Client: A lone arginine stands out among the leucines, methionines and tyrosines of a largely helical site on my target, a DUF2767 family protein from Pantoea.

The target sequence is: MSDYDELSESVYQEACRIVGQLCFMLAENDAETDREQLVYQLQMLLDLMQEYASDYTIALELALEQLSKK

The starting minibinder, 94 residues long, is: DNPDTLILIYLLIDAFIYNLREVYERAKEGGGDPHEEVLELVERLLELAKEVVKMFGDDDEKVKSIIESIKEIKEKVENGEADVEEVIELLESI

Here is the predicted structure of the unmutated complex.
């Protein structure tokens, strides 16, 4: 049970790390870091990576889900 | 809607470092020789990075330097001169 919680936490932490890295990169190269830009970049990355589905692409999908609030 | 080429290439590198760490962990668990998997991953990283350059533009000197670094890493793997751990370290240095 705790192993499942740690795996879910690991994927969530990876999603956070990816988004954080992207935010810093956007700030460094552009004045605005907004949700639309984050979603666009992550979706582009996911599209490029689809053939290598792994825990990394699960983290990307989690990040996109969190940023695309319903 | 003009994504920075550099940003996408760094994101690709980060994604492939993650995939390489998975290969490394499987090799440590008594899997086979990871050489072919490592080479395939580095070749795919290079291919995708070039695709990003083709799609979004290219004339940043840093982008060119990164592409050359990935090519050098690929050559080291082809020649048996870098193992998966060294490939990860080289990519992390970019």
């Amino acid at each position: 049970m705790s192993d499942y919680d740690e795996l879910s936490e690991s994927v969530y932490q990876e999603a956070c790390r990816i988004v954080g890295q992207l935010c810093f990169m956007l700030a460094e190269n552009d004045a605005e870091t907004d949700r639309e830009q984050l979603v666009y970049q992550l979706q582009m990355l996911l599209d490029l990576m689809q053939e290598y589905a792994s825990d990394y692409t699960i983290a990307l999908e989690l990040a996109l889900e969190q940023l695309s609030k319903k | 809607d003009n994504p920075d080429t550099l940003i996408l290439i760094y994101l690709l590198i980060d994604a492939f470092i993650y995939n390489l760490r998975e290969v490394y962990e499987r090799a440590k668990e008594g899997g086979g020789d990871p050489h072919e998997e490592v080479l395939e991953l580095v070749e795919r990283l290079l291919e995708l990075a070039k695709e990003v350059v083709k799609m979004f533009g290219d004339d940043d000197e840093k982008v060119k330097s990164i592409i050359e670094s990935i090519k050098e890493i690929k050559e080291k793997v082809e020649n048996g001169e870098a193992d998966v751990e060294e490939v990860i370290e080289l990519l992390e240095s970019i």

Consultant: All the structures and binding effects we discuss are computed, not measured. Each variant is built on the incumbent, the best design so far, and compared with it. Changes always refer to the binder.

Client: What does D1→I + P3→H + D4→L + L41→M do?

Consultant: The predicted effect is neutral, so the starting design stays. In the binder's first helix, H3 gains a hydrogen bond to target N29, while L4, like the aspartate, only grazes the target. Binder position 1 still has no steady partner, and position 41 still just brushes target Y52.

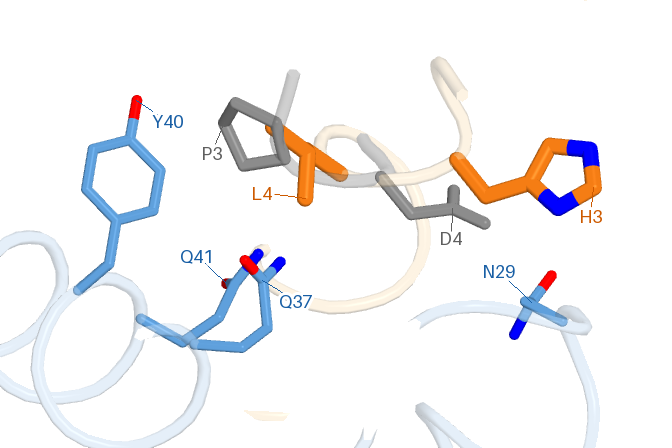
D4→L and P3→H are shown by target N29, Q37, Y40 and Q41, with old side chains gray, new ones orange and target residues blue. Each close-up shows one of several predicted models, with close polar atoms joined by dashes; the discussion ignores those that don't recur across predictions.

Client: And A15→G + I17→T + K54→E + F56→Y?

Consultant: This is predicted to improve binding and becomes the incumbent. On the second helix, binder Y56 trades the phenylalanine's packing against target M44 for a hydrogen bond to target Y40, and binder M55 takes up M44. Binder G15 loses most of alanine's contact with target M49 and Y56; the other two changes lack steady contacts. The added hydroxyl may explain the gain, but it is not isolated.

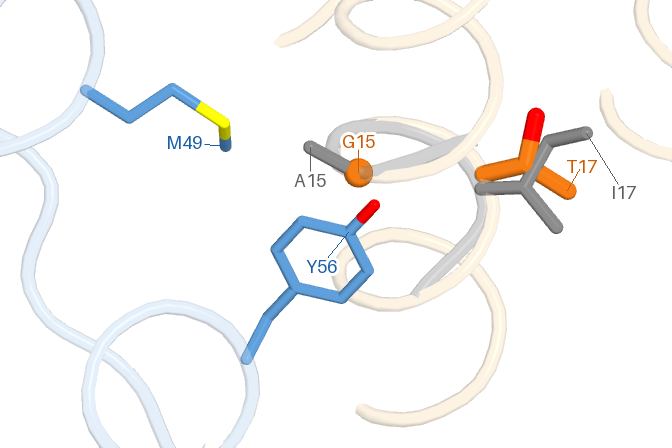
A15→G and I17→T appear with target M49 and Y56.

Client: How about L8→R + D14→P + E22→D?

Consultant: The calculation strongly disfavors it. Binder R8 reaches target Y40 but gives up leucine's packing against L45 and L48. Binder P14 loses the salt bridge to target R17 and the hydrogen bond to target Y56, while binder D22 remains near the like-charged target D55. Charge in a greasy patch and proline within a helix are both plausible costs.

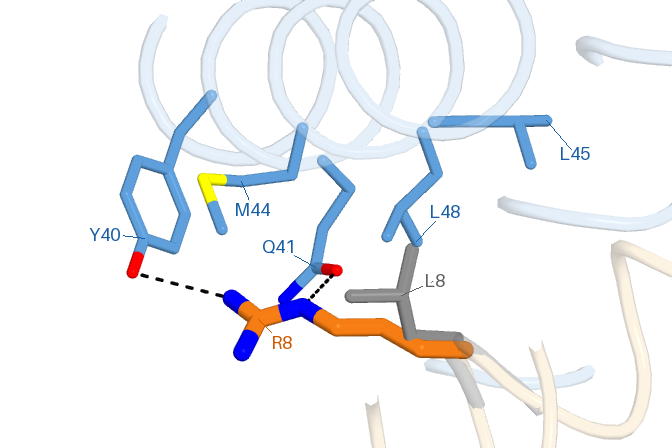
L8→R is shown among target Y40, Q41, M44, L45 and L48.

Client: What happens with D4→F + G15→A + N19→L?

Consultant: It outperforms the incumbent in silico and replaces it. Binder L19 exchanges a hydrogen bond to target S54 for packing against M49 and Y52, a surface that should suit leucine. Binder E22 picks up target S54, and binder R44 forms a salt bridge to target E51. Binder F4 rests on target Q37 instead of bonding to Q41, and binder A15 restores its earlier packing. The credit cannot be divided.

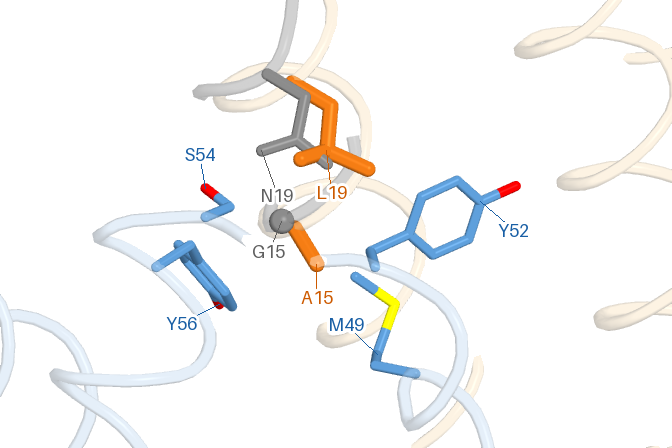
N19→L and G15→A are drawn with target M49, Y52, S54 and Y56.

Client: What of L11→Y + D14→W + E22→T + Y56→L?

Consultant: The predicted effect is strongly negative. No reliable bound arrangement emerges, so the new contacts are unknown. Binder L11 lay against target M25 and L45, and the other three residues made polar bonds. Crowding, together with losing those bonds, is a possible cause.

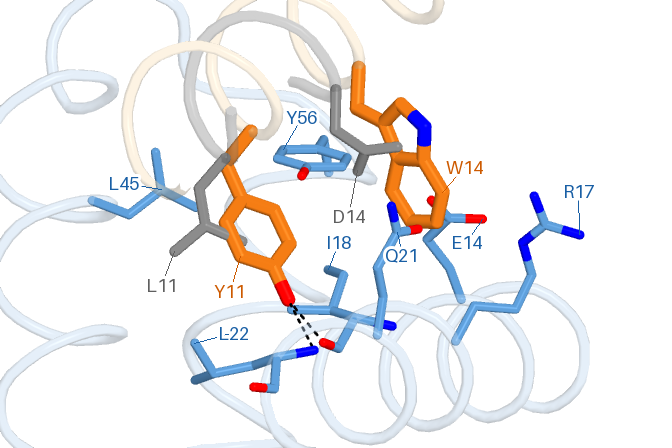
L11→Y and D14→W are shown with target residues including R17, L22, L45 and Y56.

Client: How does F4→S + Y10→V + F16→Y fare?

Consultant: It is computed to be unfavorable. Binder S4 loses the packing against target Q37, and binder R44 comes off target Y52. Binder V10 still meets target M25, and binder Y16 keeps target M49 and Y52, so the contacts reveal little about those two changes.

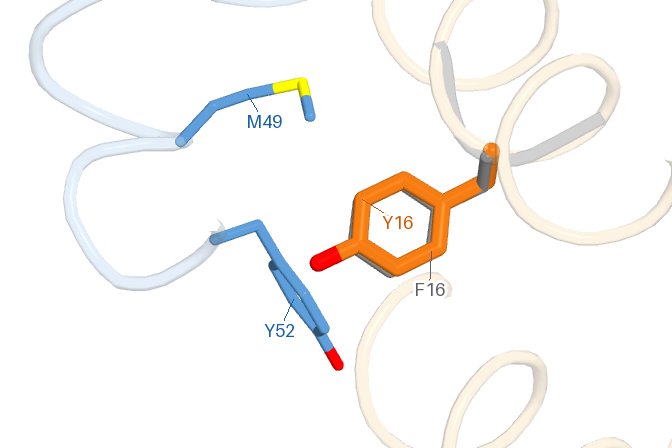
F16→Y appears beside target M49 and Y52.

Client: And I7→T + E22→K + V52→L?

Consultant: This is predicted to impair binding greatly. Binder I7 covered target M25 and L26, whereas the smaller, polar threonine sits against Q41. Binder K22 loses the bond to target S54. Binder L52 reaches target L48, but binder L8 leaves both that residue and target L45, suggesting a net loss of hydrophobic contact.

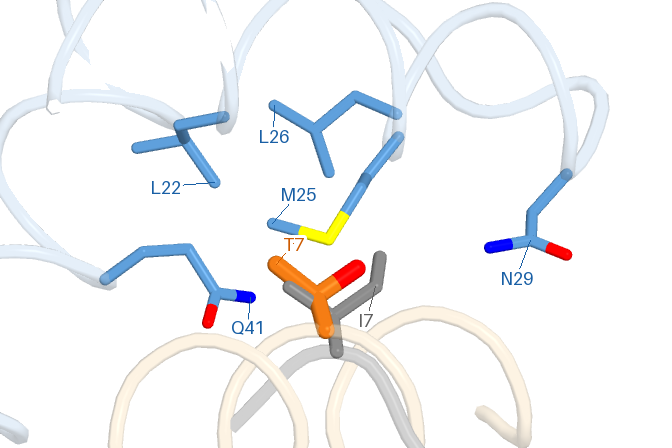
I7→T is drawn with target L22, M25, L26, N29 and Q41.

Client: What comes of F4→L + A15→L + Y18→I?

Consultant: It underperforms badly in silico. Binder Y18 spanned target E14, D55 and Y56; isoleucine keeps only the last. Binder L15 meets target L45 in place of M49, binder L19 also loses that methionine, and binder L4 makes only glancing contact. The missing ring or the extra bulk at position 15 could be responsible.

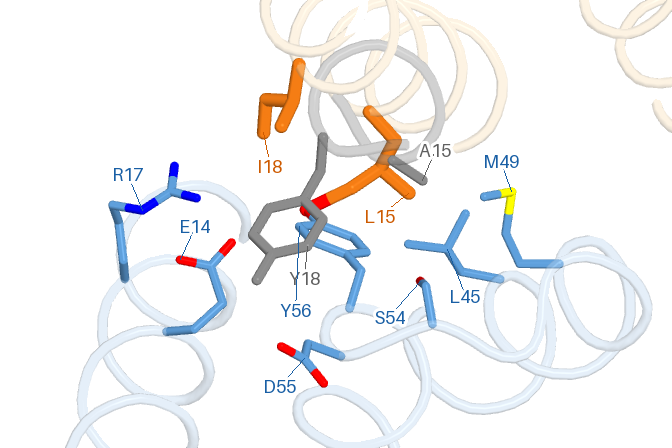
Y18→I and A15→L appear with target residues including E14, L45, M49, D55 and Y56.

Client: How about F4→N + Y18→F + L48→T + G57→E?

Consultant: Predicted binding is essentially unchanged, and the incumbent stays. Binder F18 keeps the tyrosine's partners, hinting that the ring matters more than the hydroxyl. Binder N4 swaps packing on target Q37 for a hydrogen bond to Q41, binder T48 settles against target L48, and the binder's loop residue E57 finds no steady partner.

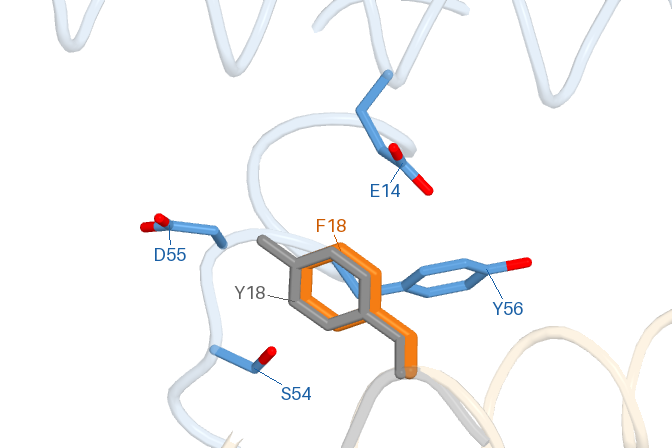
Y18→F is shown by target E14, S54, D55 and Y56.

Client: And F4→N + A15→G + V38→T + G57→E?

Consultant: The calculation favors it, making it the incumbent. Binder N4 again bonds to target Q41, against which binder I7 also packs. Binder G15 draws back from target M49 and Y56 as binder L12 gains that methionine. Binder T38 and E57 have no steady contacts. The neutral variant just discussed also has F4→N + G57→E, so that pair does not guarantee a gain, and the contacts leave the cause open.

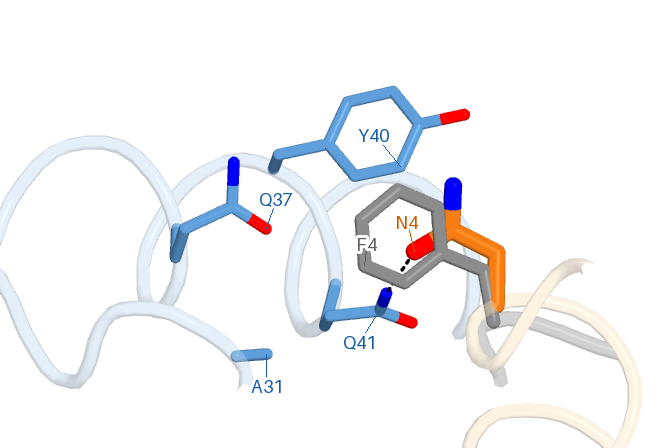
F4→N is drawn with target A31, Q37, Y40 and Q41.

Client: What does I7→L + D14→E + L19→K do?

Consultant: It is computed to be highly unfavorable. Binder E14 keeps the salt bridge to target R17 but loses the hydrogen bond to target Y56. Binder K19 holds target Y52 but drops M49, and binder E22 loses target S54. Binder L7 shifts from target N29 toward L22. Matching charge alone may not suffice at position 14, and lysine probably suits its greasy surroundings poorly.

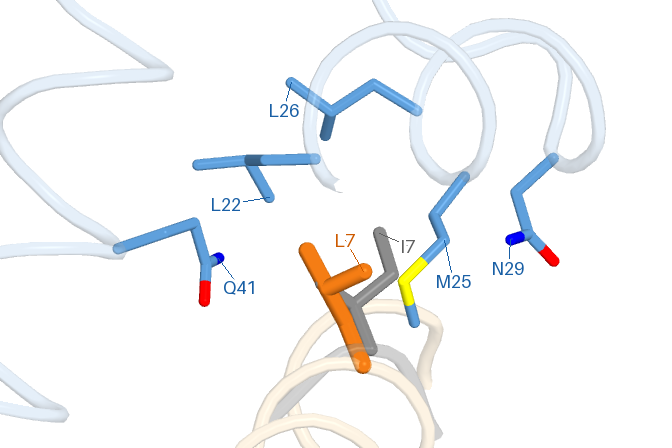
I7→L appears among target L22, M25, L26, N29 and Q41.

Client: What about L6→N + I7→L + L8→F + D14→W?

Consultant: A large negative effect is predicted. Binder W14 lies against target R17 and Q21 without the aspartate's salt bridge or hydrogen bond, the most visible loss. Binder F8 keeps the leucine's partners, binder L7 shifts as before, and binder N6 loses only a faint touch on target N29.

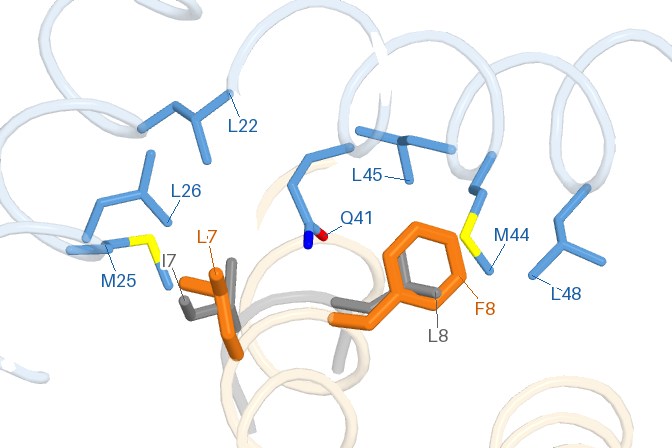
I7→L and L8→F are shown with target residues including M25, L26, M44, L45 and L48.

Client: And L11→V + D14→V + L19→Y + L41→V?

Consultant: This is heavily disfavored by the calculation. Binder V11 retains target M25 and L45, but binder V14 cannot make the aspartate's polar bonds. Binder Y19 loses target M49, binder V41 no longer reaches target Y52, and binder L8 slips off target L45 and L48. The damage seems spread across the interface.

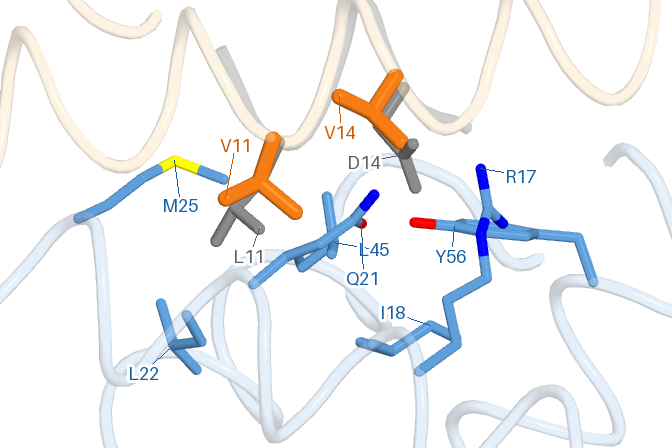
L11→V and D14→V are drawn with target residues including R17, Q21, M25, L45 and Y56.

Client: How does I7→V + D14→W + Y56→V compare?

Consultant: It underperforms in silico. Binder V7 keeps target M25, L26 and N29 but not Q41. Binder W14 lies on target Q21 and M25 instead of pairing with R17, and binder V56 loses the bond to target Y40. The lost polar bonds are a likely cost.

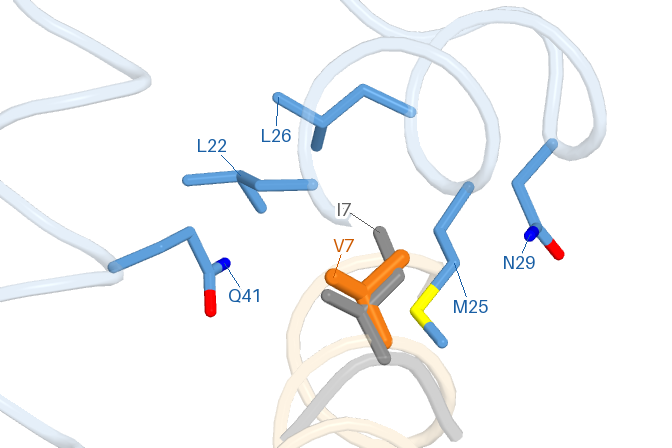
I7→V is shown by target L22, M25, L26, N29 and Q41.

Client: What happens with R44→H + L48→N + V52→L?

Consultant: It is predicted to impair binding. Binder H44 hydrogen-bonds to target Y52 but forfeits arginine's salt bridge to target E51. Binder N48 and L52 both meet target L48, while binder L8 loses it and target L45. The same loss accompanies the earlier V52→L, so the larger side chain may displace binder L8.

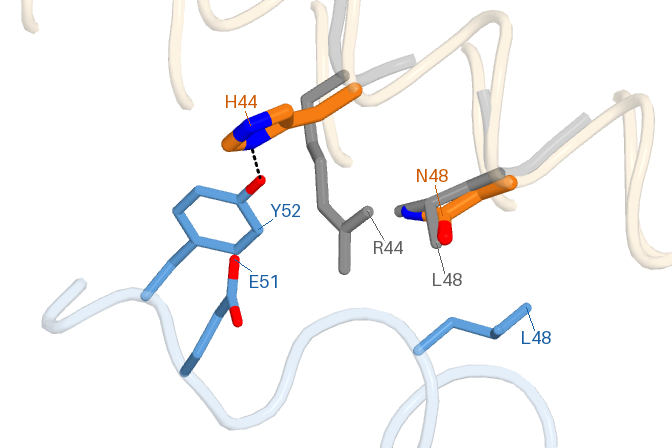
R44→H and L48→N appear with target L48, E51 and Y52.

Client: And N4→F + L12→F + D14→H + Y18→E?

Consultant: The calculation disfavors it sharply, and the complex is too uncertain to assign contacts. Binder L12 nestled among target L45, L48 and M49, where phenylalanine may not fit. Binder E18 would replace a ring with negative charge near target E14 and D55, and the bonds of binder N4 and D14 are also at risk.

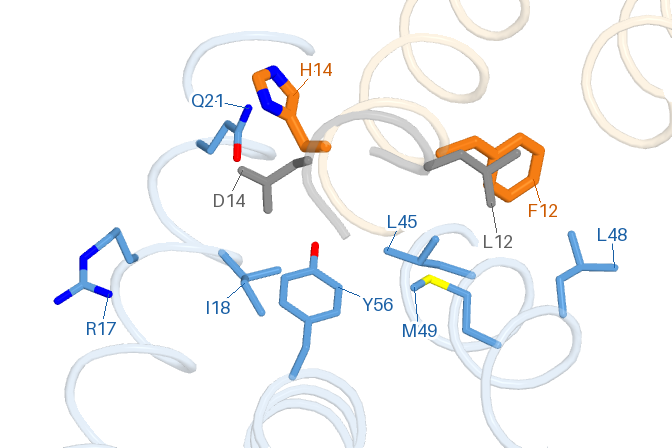
D14→H and L12→F are drawn with target residues including R17, L45, L48, M49 and Y56.

Client: What of L6→Y + D14→H + Y18→N + M55→W?

Consultant: Its predicted effect is very negative. Binder H14 merely skims target Q21 and Y56, with no salt bridge, and binder N18 loses the ring's contact with target E14 and D55. Binder positions 6 and 55 keep their partners, so suspicion falls on the other two.

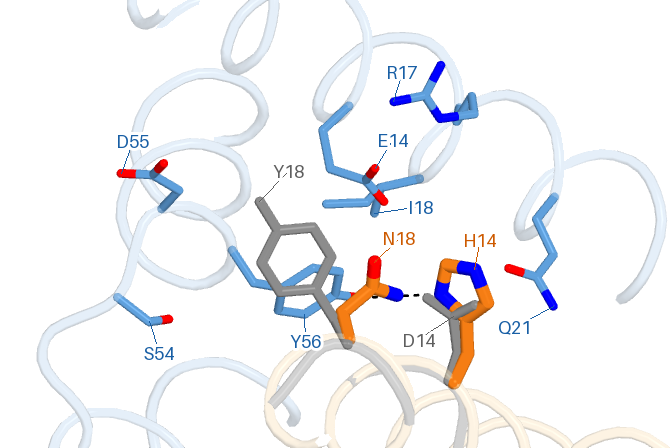
D14→H and Y18→N appear with target residues including E14, R17, Q21, D55 and Y56.

Client: How about L12→G + L41→G + E51→A + Y56→H?

Consultant: That is computed to be strongly unfavorable. The glycines strip most of the packing against target L45, L48, M49 and Y52, and may loosen the binder's helices. Binder H56 preserves the bond to target Y40, and binder A51 gives up only a marginal contact.

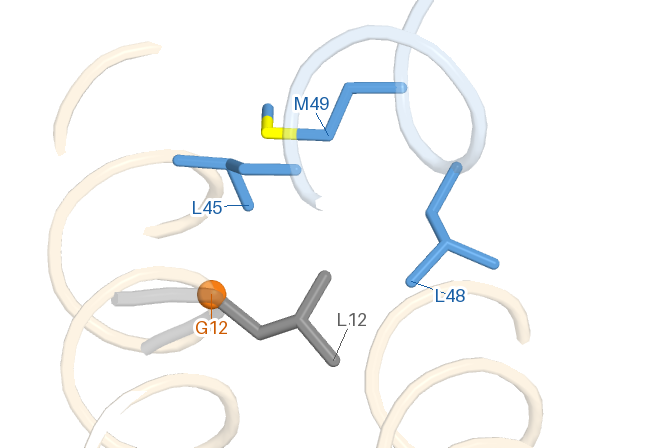
L12→G is shown with target L45, L48 and M49.

Client: Which design is best overall?

Consultant: The incumbent, carrying D4→N + A15→G + I17→T + N19→L + V38→T + K54→E + F56→Y + G57→E. It far outperforms the start in silico, with a confidently predicted interface.

Its sequence is: DNPNTLILIYLLIDGFTYLLREVYERAKEGGGDPHEETLELVERLLELAKEVVEMYEDDDEKVKSIIESIKEIKEKVENGEADVEEVIELLESI

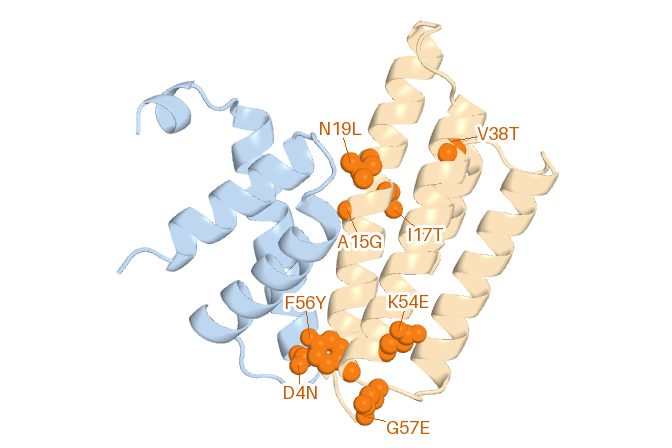
The whole complex shows the target in pale blue and the binder in pale orange, with side chains that differ from the start as orange spheres.

Client: So what does this target want from a binder?

Consultant: The changes come in groups, so preferences at single positions are inferences. The predictions favor a hydrophobic face on the first helix: binder I7, L8, L11 and L12 across target M25, L26, M44, L45, L48 and M49, then binder F16 and L19 against target M49 and Y52. They favor glycine or alanine at binder position 15 and an aromatic ring at 18.

Around that face, they favor matched polar partners, notably binder D14 with target R17 and Y56; every variant replacing it underperforms. Binder N4, E22, R44 and Y56 pair with target Q41, S54, E51 and Y40, respectively.

They disfavor variants that put charge at binder positions 8 or 19, shrink 7 or 12, add bulk at 11, 12, 15 or 52, or remove the ring at 18.